The target is carbonic anhydrase from Candidatus Falkowbacteria.

Target sequence: MSHTCNSLLLTCIDFRFNEAIRDWAKEQGLIKDFDLVSLAGAQKNFLDEDTKSVALKQLEISSRLHGIKTVLLVAHQDCGAYGGSKAFASWDEEKAKYAEDLEKAESLIKERFSILAVRKLILTFDANMNVELKEILKP

Starting nanobody, numbered sequentially rather than by an antibody scheme: QVQLVETGGGLVQPGGSLRLSCTASGFTISGKIMTWYRQAPGKQRELVAVIGGKNGYTNYTDSVRGRFTISRDNTKNMVYLQMNSLKPEDTAVYYCNVLSYNSWGQGTQVTVSS

Predicted starting complex, target first:
């Protein structure tokens, strides 16, 4: 049987977002069409020497075995690997840090896997404490 | 079978306007993140604009912000890119895409030249 998928979705282990990610993926038509990688700190794993080779290896495996074309890097608000929201003076400052690290991760991925598209996304809480997932092009 | 067909390209003078259309078939665009990309000769394909599914957010690459507007018509299953104040550096083949889709149509050529 042929088994290929379009995307690899890389996200944090934070349990608060699991349902939202699944629901969003269904809405986007990604069900049965993405590999899931869940690592504490998500995009930060490309920027830490202790985890970098593991994160890149997942991309290599998914590219070789499943033919992925796209990497979906998913950051989230109040990420424990960054010290949570309390580690920042404001949401704007927190979001800017995630955006900066997402761009650094994207650069590393594209340097190593030039054919992969990279999409940068962030999970946030809205005014009603519902989770939203949005794509970031620039802050 | 997902299919996206781009139309509306053409030759235009600097400062002019064009409106690109993207017709989707084989899936409904409602709820989906839709994007426009462009590719200039000899360059890699780049993201230009994004429109969110449920929340309707939009975002743009810096070089087109304020000049281009992405929009959608879910009832017609179409996405649009209104391109104003066009510059020669906007010359490219423009493609639309859905986040999860891994194939591309032929695109539509936009040429901005005096």
């Amino acid at each position: 049987m042929s088994h290929t998928c379009n995307s690899l979705l890389l996200t944090c282990i934070d349990f608060r977002f699991n349902e939202a990610i699944r629901d969003w993926a269904k809405e986007q038509g990604l069900i049965k069409d993405f590999d899931l990688v869940s690592l504490a700190g998500a995009q930060k794993n490309f920027l830490d020497e202790d985890t970098k080779s593991v994160a890149l290896k997942q991309l290599e495996i998914s590219s070789r075995l499943h033919g992925i074309k796209t990497v979906l890097l998913v950051a989230h608000q109040d990420c424990g690997a960054y010290g949570g929201s309390k580690a920042f003076a404001s949401w704007d400052e927190e979001k800017a840090k995630y955006a900066e690290d997402l761009e650094k991760a994207e650069s590393l991925i594209k340097e190593r896997f030039s054919i992969l598209a990279v999409r940068k996304l962030i999970l946030t809480f809205d005014a009603n404490m519902n989770v939203e997932l949005k794509e970031i092009l620039k802050p | 079978q997902v299919q996206l067909v781009e139309t509306g390209g053409g030759l235009v003078q600097p400062g002019g306007s064009l409106r690109l259309s993207c017709t989707a078939s084989g899936f409904t665009i409602s709820g989906k993140i839709m994007t426009w990309y462009r590719q200039a000769p000899g360059k890699q394909r780049e993201l230009v604009a994004v429109i969110g599914g449920k929340n309707g957010y939009t975002n743009y690459t810096d070089s087109v912000r304020g000049r281009f507007t992405i929009s959608r018509d879910n009832t017609k299953n179409m996405v649009y890119l209104q391109m104003n104040s066009l510059k020669p550096e906007d010359t490219a083949v423009y493609y639309c895409n859905v986040l999860s889709y891994n194939s591309w149509g032929q695109g539509t050529q936009v040429t901005v030249s005096s």

All structures and binding outcomes here were predicted by computation, not measured.

The first mutant changed N to S at position 102, in the binder's CDR3, and the modelled interaction got weaker. N102 had rested against target K69, whereas the mutant could not be placed reliably. Serine may have been too short to keep that contact.

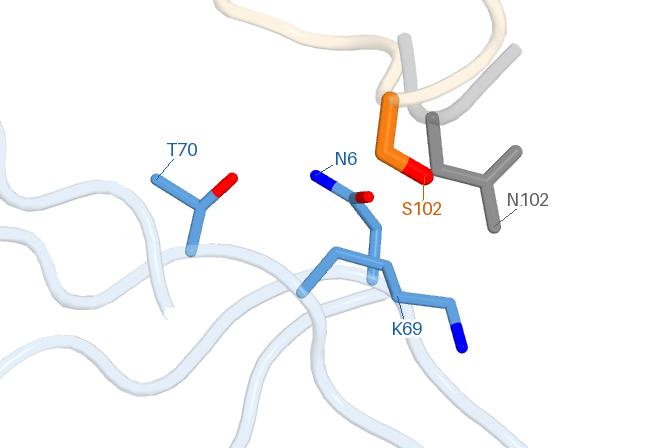
N to S at position 102 on the baseline pose, with the old side chain gray, the new one orange, and target N6, K69 and T70 blue. Only one of the repeated predictions is pictured each time, with dashes for its possible hydrogen bonds; the text goes by what most predictions agree on, which may be fewer bonds.

Substituting S to G at position 100, also in CDR3, weakened the predicted interaction. The backbone of S100 had hydrogen-bonded to target N6. Glycine can make the same bond, so its flexibility may have unsettled the loop, although there was no dependable pose to confirm this.

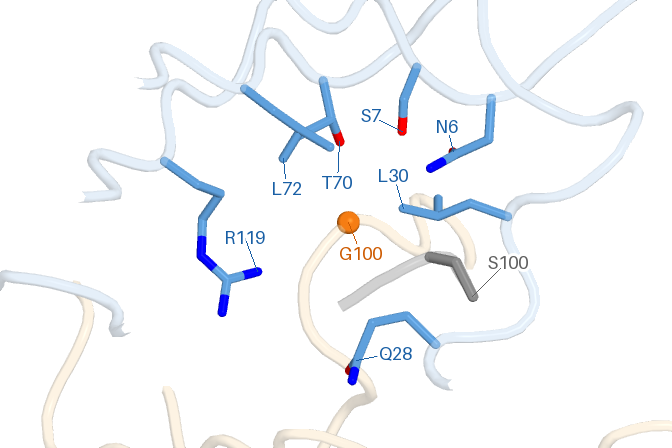
S to G at position 100 on the baseline pose, near target N6, Q28 and L30.

With N to D at position 102, the modelled interaction was weaker. Aspartate might have been expected to attract target K69, which the asparagine had touched, but no convincing arrangement emerged. The contacts left this result unexplained.

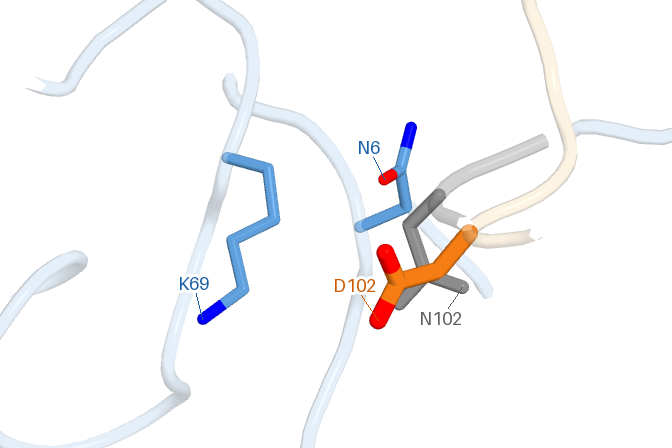
N to D at position 102 on the baseline pose, beside target N6 and K69.

Two CDR1 substitutions, G to L at position 31 and K to R at position 32, together made the modelled interaction stronger. L31 kept the backbone hydrogen bond to target Q28 and added packing against target E27. R32 still lay against Q28 and now hydrogen-bonded to its backbone, a role suited to arginine's donor-rich tip. Elsewhere, binder I33 and L99 gained contact with target Q28, binder N59 bonded to the backbone of target E135, and L99 left target L72. A closer fit around the target helix bearing E27 and Q28 probably helped, though this comparison could not divide the credit. The mutant became the baseline.

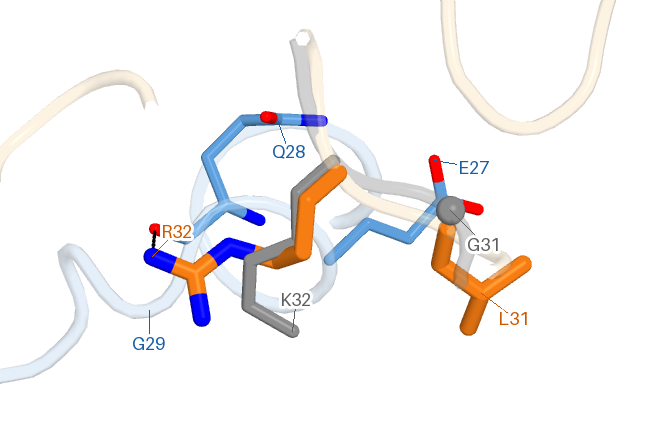
G to L at position 31 and K to R at position 32, with target E27, Q28 and G29.

Combining L to M at position 31 with Y to L at position 57, in CDR2, left the predicted interaction much weaker and the pose uncertain. L31 had covered target E27, while Y57 had lain along target K134 and E135 and hydrogen-bonded to the E135 backbone. Losing the flat ring against that strand was a plausible cause, but either substitution could have contributed.

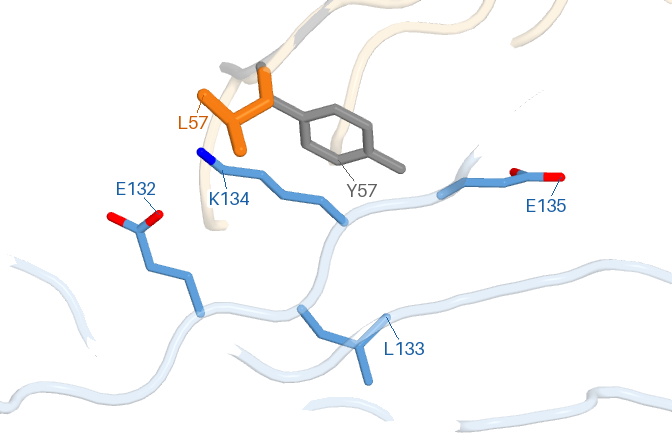
Y to L at position 57 on the baseline pose, along target E132 to E135.

Reverting L to G at position 31 alone weakened the modelled interaction greatly. Without the side chain that had met target E27, the binder had no well-defined placement. R32 was still present, so it apparently could not sustain the earlier gain by itself.

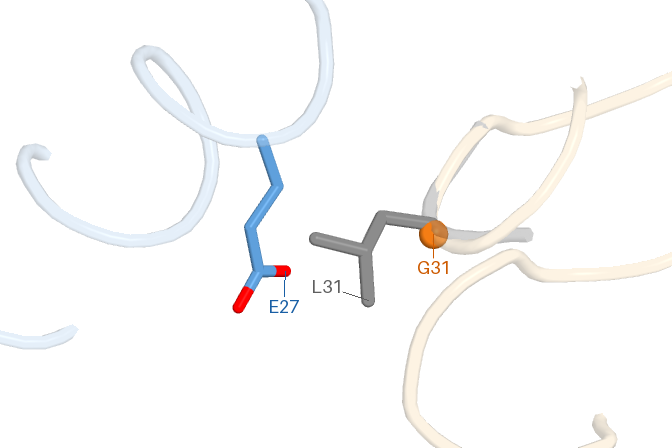
L to G at position 31 on the baseline pose, beside target E27.

The substitution N to S at position 55, in CDR2, strengthened the predicted interaction. N55 had hydrogen-bonded to the backbone of target L133, and S55 bonded to target E132 instead. Binder T61 also came against target L137, while binder I33 lost its packing on target Q28. The short hydroxyl side chain may have seated the loop more comfortably beside the acidic residue. S55 joined L31 and R32 in the baseline.

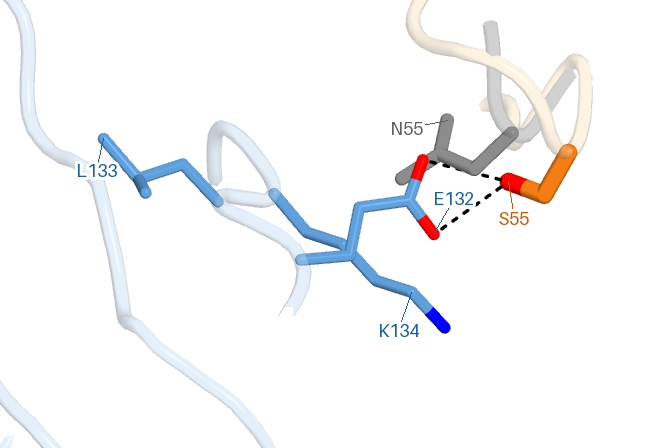
N to S at position 55, with target E132, L133 and K134.

A much weaker modelled interaction followed Y to H at position 57. The tyrosine had spanned target K134 and E135 and bonded to the latter's backbone, but the histidine mutant had no trustworthy pose. An aromatic ring alone seemed insufficient, suggesting that tyrosine's size or hydroxyl mattered.

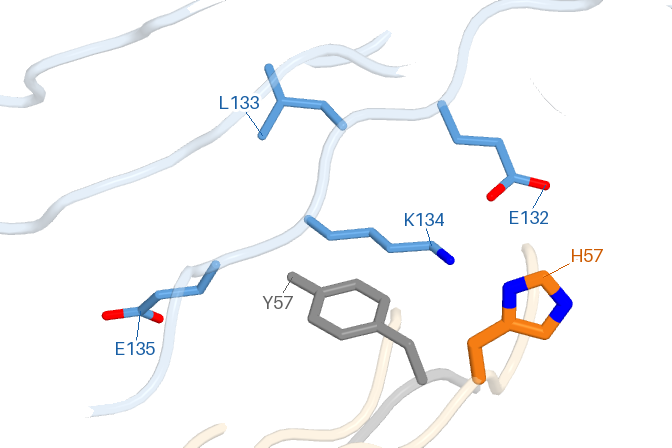
Y to H at position 57, along target E132 to E135.

Changing I to F at position 33, in CDR1, made the predicted interaction far weaker. I33 had touched target W24 while its backbone hydrogen-bonded to target Q28. The mutant's placement was unresolved, but the larger, rigid ring may have crowded the helix.

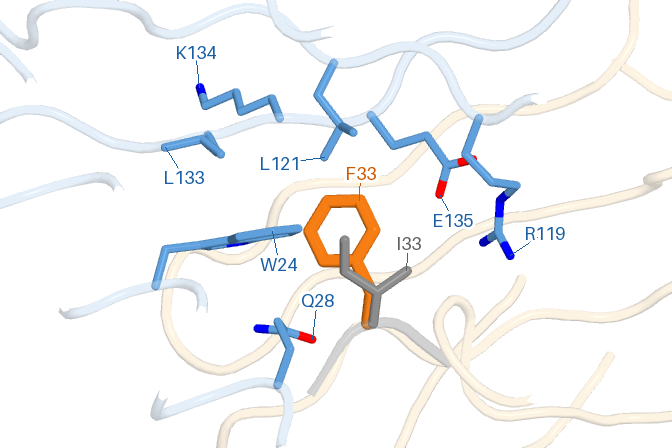
I to F at position 33 on the baseline pose, near target W24, Q28 and R119.

After K to R at position 54, in CDR2, the modelled interaction was essentially unchanged. K54 had only grazed target E27 and E132. R54 formed a salt bridge with E27 and a hydrogen bond to the backbone of target V131, and the backbones of binder R54 and S55 bonded to E132. The cost of taking these polar groups out of water may have offset their new bonds. The baseline kept K54.

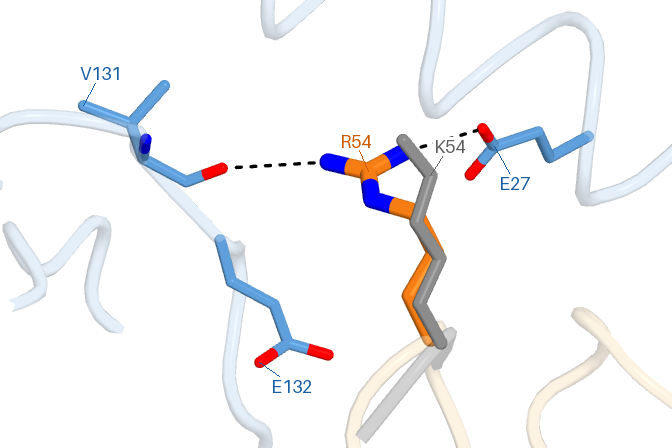
K to R at position 54, with target E27, V131 and E132.

Pairing I to F at position 33 with S to A at position 100 sharply weakened the predicted interaction. The old contacts, from I33 to target W24 and Q28 and from S100 to target N6, gave way to an uncertain pose. Phenylalanine alone had already caused a large loss, so alanine's effect could not be judged.

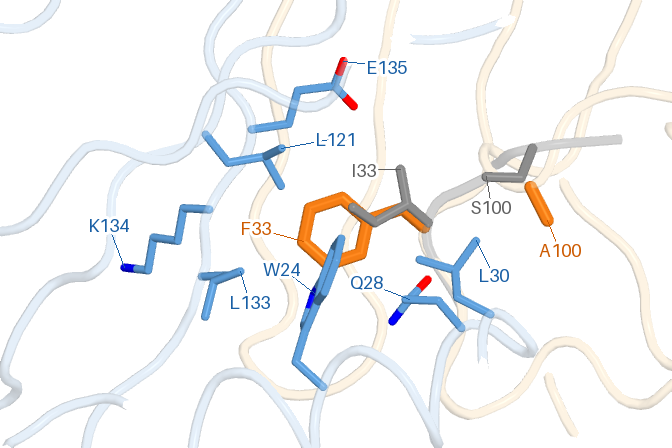
I to F at position 33 and S to A at position 100 on the baseline pose, near target W24, Q28 and L30.

The mutant with T to N at position 35, in CDR1, had a far weaker modelled interaction. T35 had only brushed target R119, so its contacts did not explain why the mutant lacked a reliable pose. Threonine's branched side chain may have supported the binder's own structure.

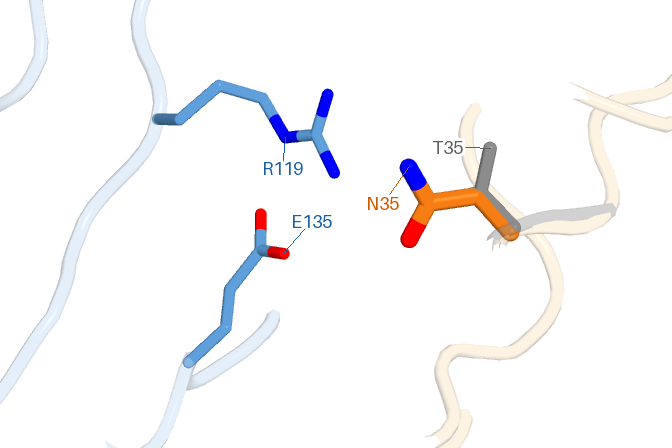
T to N at position 35 on the baseline pose, near target R119 and E135.

When L to G at position 99 accompanied S to T at position 100, the predicted interaction became much weaker. L99 had nestled against target W24, Q28 and R119, and S100 had bonded to target N6. No clear binding mode remained. Removing the leucine probably emptied a hydrophobic contact, although threonine's branching could also have disturbed CDR3.

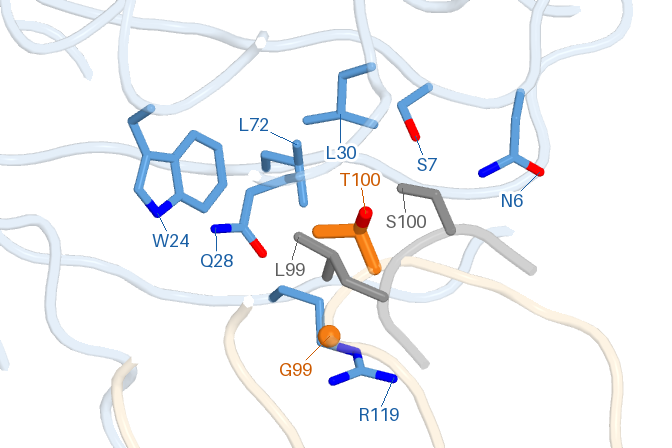
L to G at position 99 and S to T at position 100, with target N6, W24, Q28 and R119.

Together, L to G at position 31 and I to F at position 33 greatly weakened the modelled interaction. L31 and I33 had lain against target E27 and W24, respectively, and the mutant could not be positioned with confidence. Each substitution had been unfavorable alone, and shrinking one residue evidently did not compensate for enlarging the other.

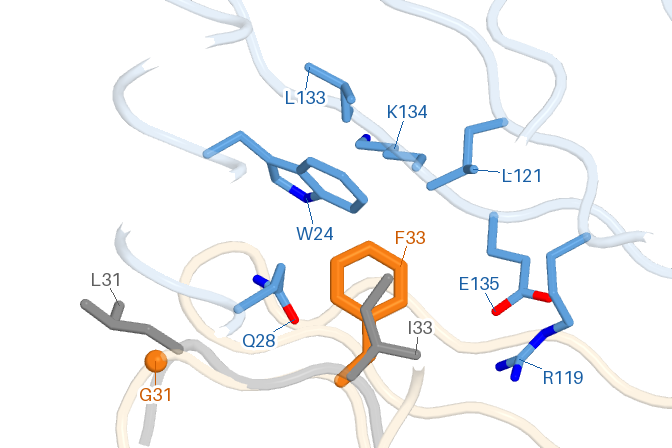
L to G at position 31 and I to F at position 33 on the baseline pose, near target W24 and Q28.

The combination of L to G at position 31 and S to A at position 100 gave a far weaker predicted interaction. The original backbones had bonded to target Q28 and N6, but the mutant's pose was too doubtful to trace those bonds. Lost packing on target E27 was a likely contributor, and alanine's share remained unclear.

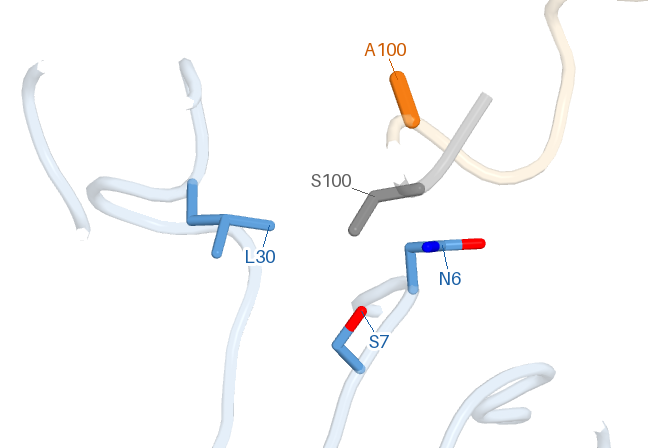
S to A at position 100 on the baseline pose, near target N6, S7 and L30.

Repeated alone in the baseline containing S55, L to G at position 31 made the modelled interaction weaker. This time the pose was interpretable. G31 retained the backbone bond to target Q28 but lost the packing on target E27, and a new backbone bond from binder S55 to target E132 did not make up the loss. This suggested that leucine's value lay in its side chain.

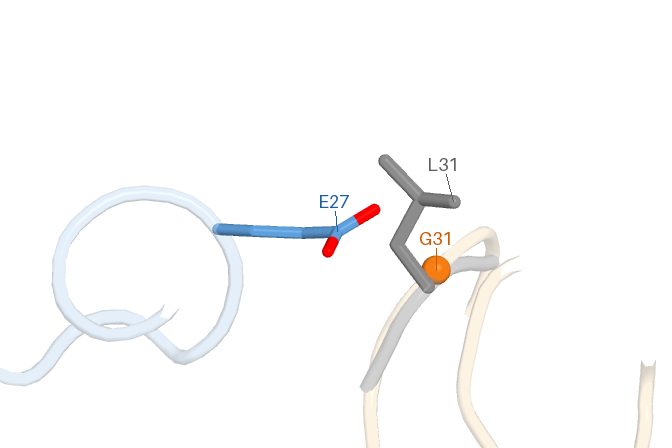
L to G at position 31, beside target E27.

Introducing R to K at position 32 with S to K at position 55 made the predicted interaction much weaker. K32 still touched target Q28, but its hydrogen bond moved to the backbone of target E27, while K55 formed a salt bridge with target E132. Binder S100 and N102 lost their bonds to target N6, with S100 turning to the Q28 backbone, and binder T61 left target L137. These distant losses may have outweighed the salt bridge, though neither substitution could be singled out.

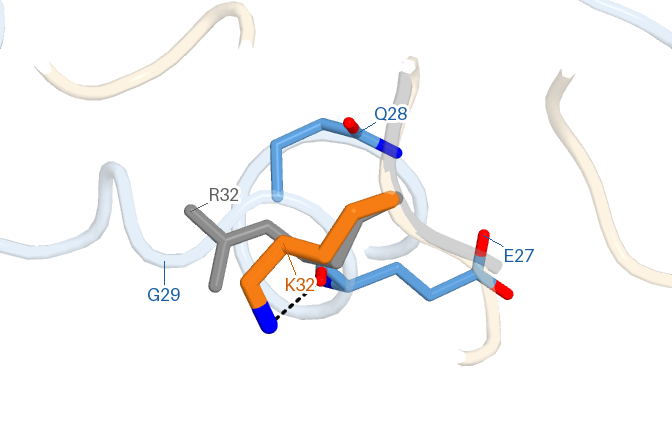
R to K at position 32, with target E27, Q28 and G29.

With I to V at position 33 and K to R at position 54, the modelled interaction grew stronger. V33 kept the backbone bond to target Q28 but no longer reached target W24. R54 formed a salt bridge with target E27, and the backbones of R54 and S55 bonded to target E132. Since R54 alone had changed little, valine appeared to make the difference, at least alongside arginine. Its contacts did not explain the gain, but relief of crowding would also fit the phenylalanine result. Both substitutions were kept.

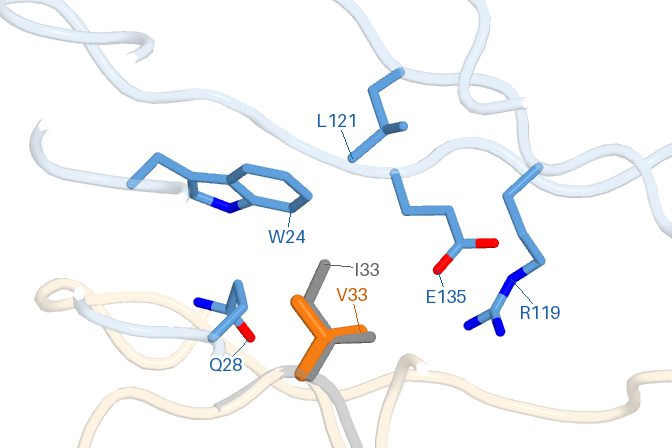
I to V at position 33, near target W24, Q28 and R119.

This mutant, carrying L31, R32, V33, R54 and S55, was the best overall. Its modelled interaction was far stronger than the starting design's, although confidence in the predicted interface was only moderate.

Final sequence: QVQLVETGGGLVQPGGSLRLSCTASGFTISLRVMTWYRQAPGKQRELVAVIGGRSGYTNYTDSVRGRFTISRDNTKNMVYLQMNSLKPEDTAVYYCNVLSYNSWGQGTQVTVSS

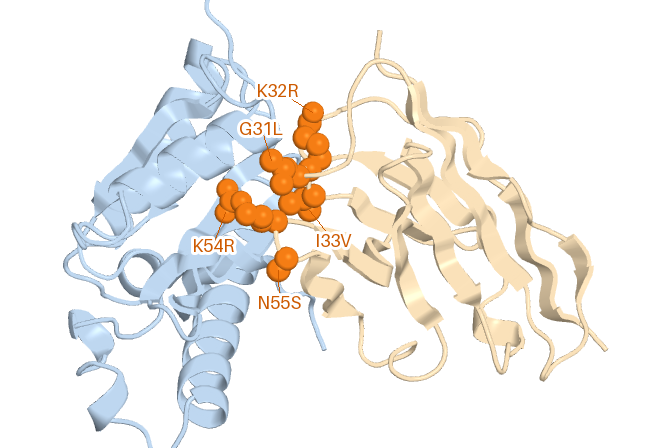
The whole final complex, with the target pale blue, the binder pale orange and the side chains that differ from the start as orange spheres.

The predictions favored a binder that engaged both the target helix bearing W24, E27 and Q28 and the target strand from E132 to E135. At the helix, they preferred leucine at binder position 31 for packing and a compact branched residue at 33, accompanied by arginines at 32 and 54 for backbone bonding and a salt bridge. At the strand, they preferred a small hydroxyl residue at 55 and tyrosine at 57. The best design also retained hydrophobic L99 against target W24, and polar S100 and N102 near target L30, N6 and K69. Binder Y37, L47 and V50 met target R119, E135 and L137, but were never varied.

The predictions argued against glycine at 31 or 100, phenylalanine at 33, asparagine at 35, histidine at 57, and serine or aspartate at 102. Glycine at 99 and lysine at 55 were suspect, though tested only in combinations. Overall, they appeared to favor side chains of the appropriate size more than added salt bridges alone.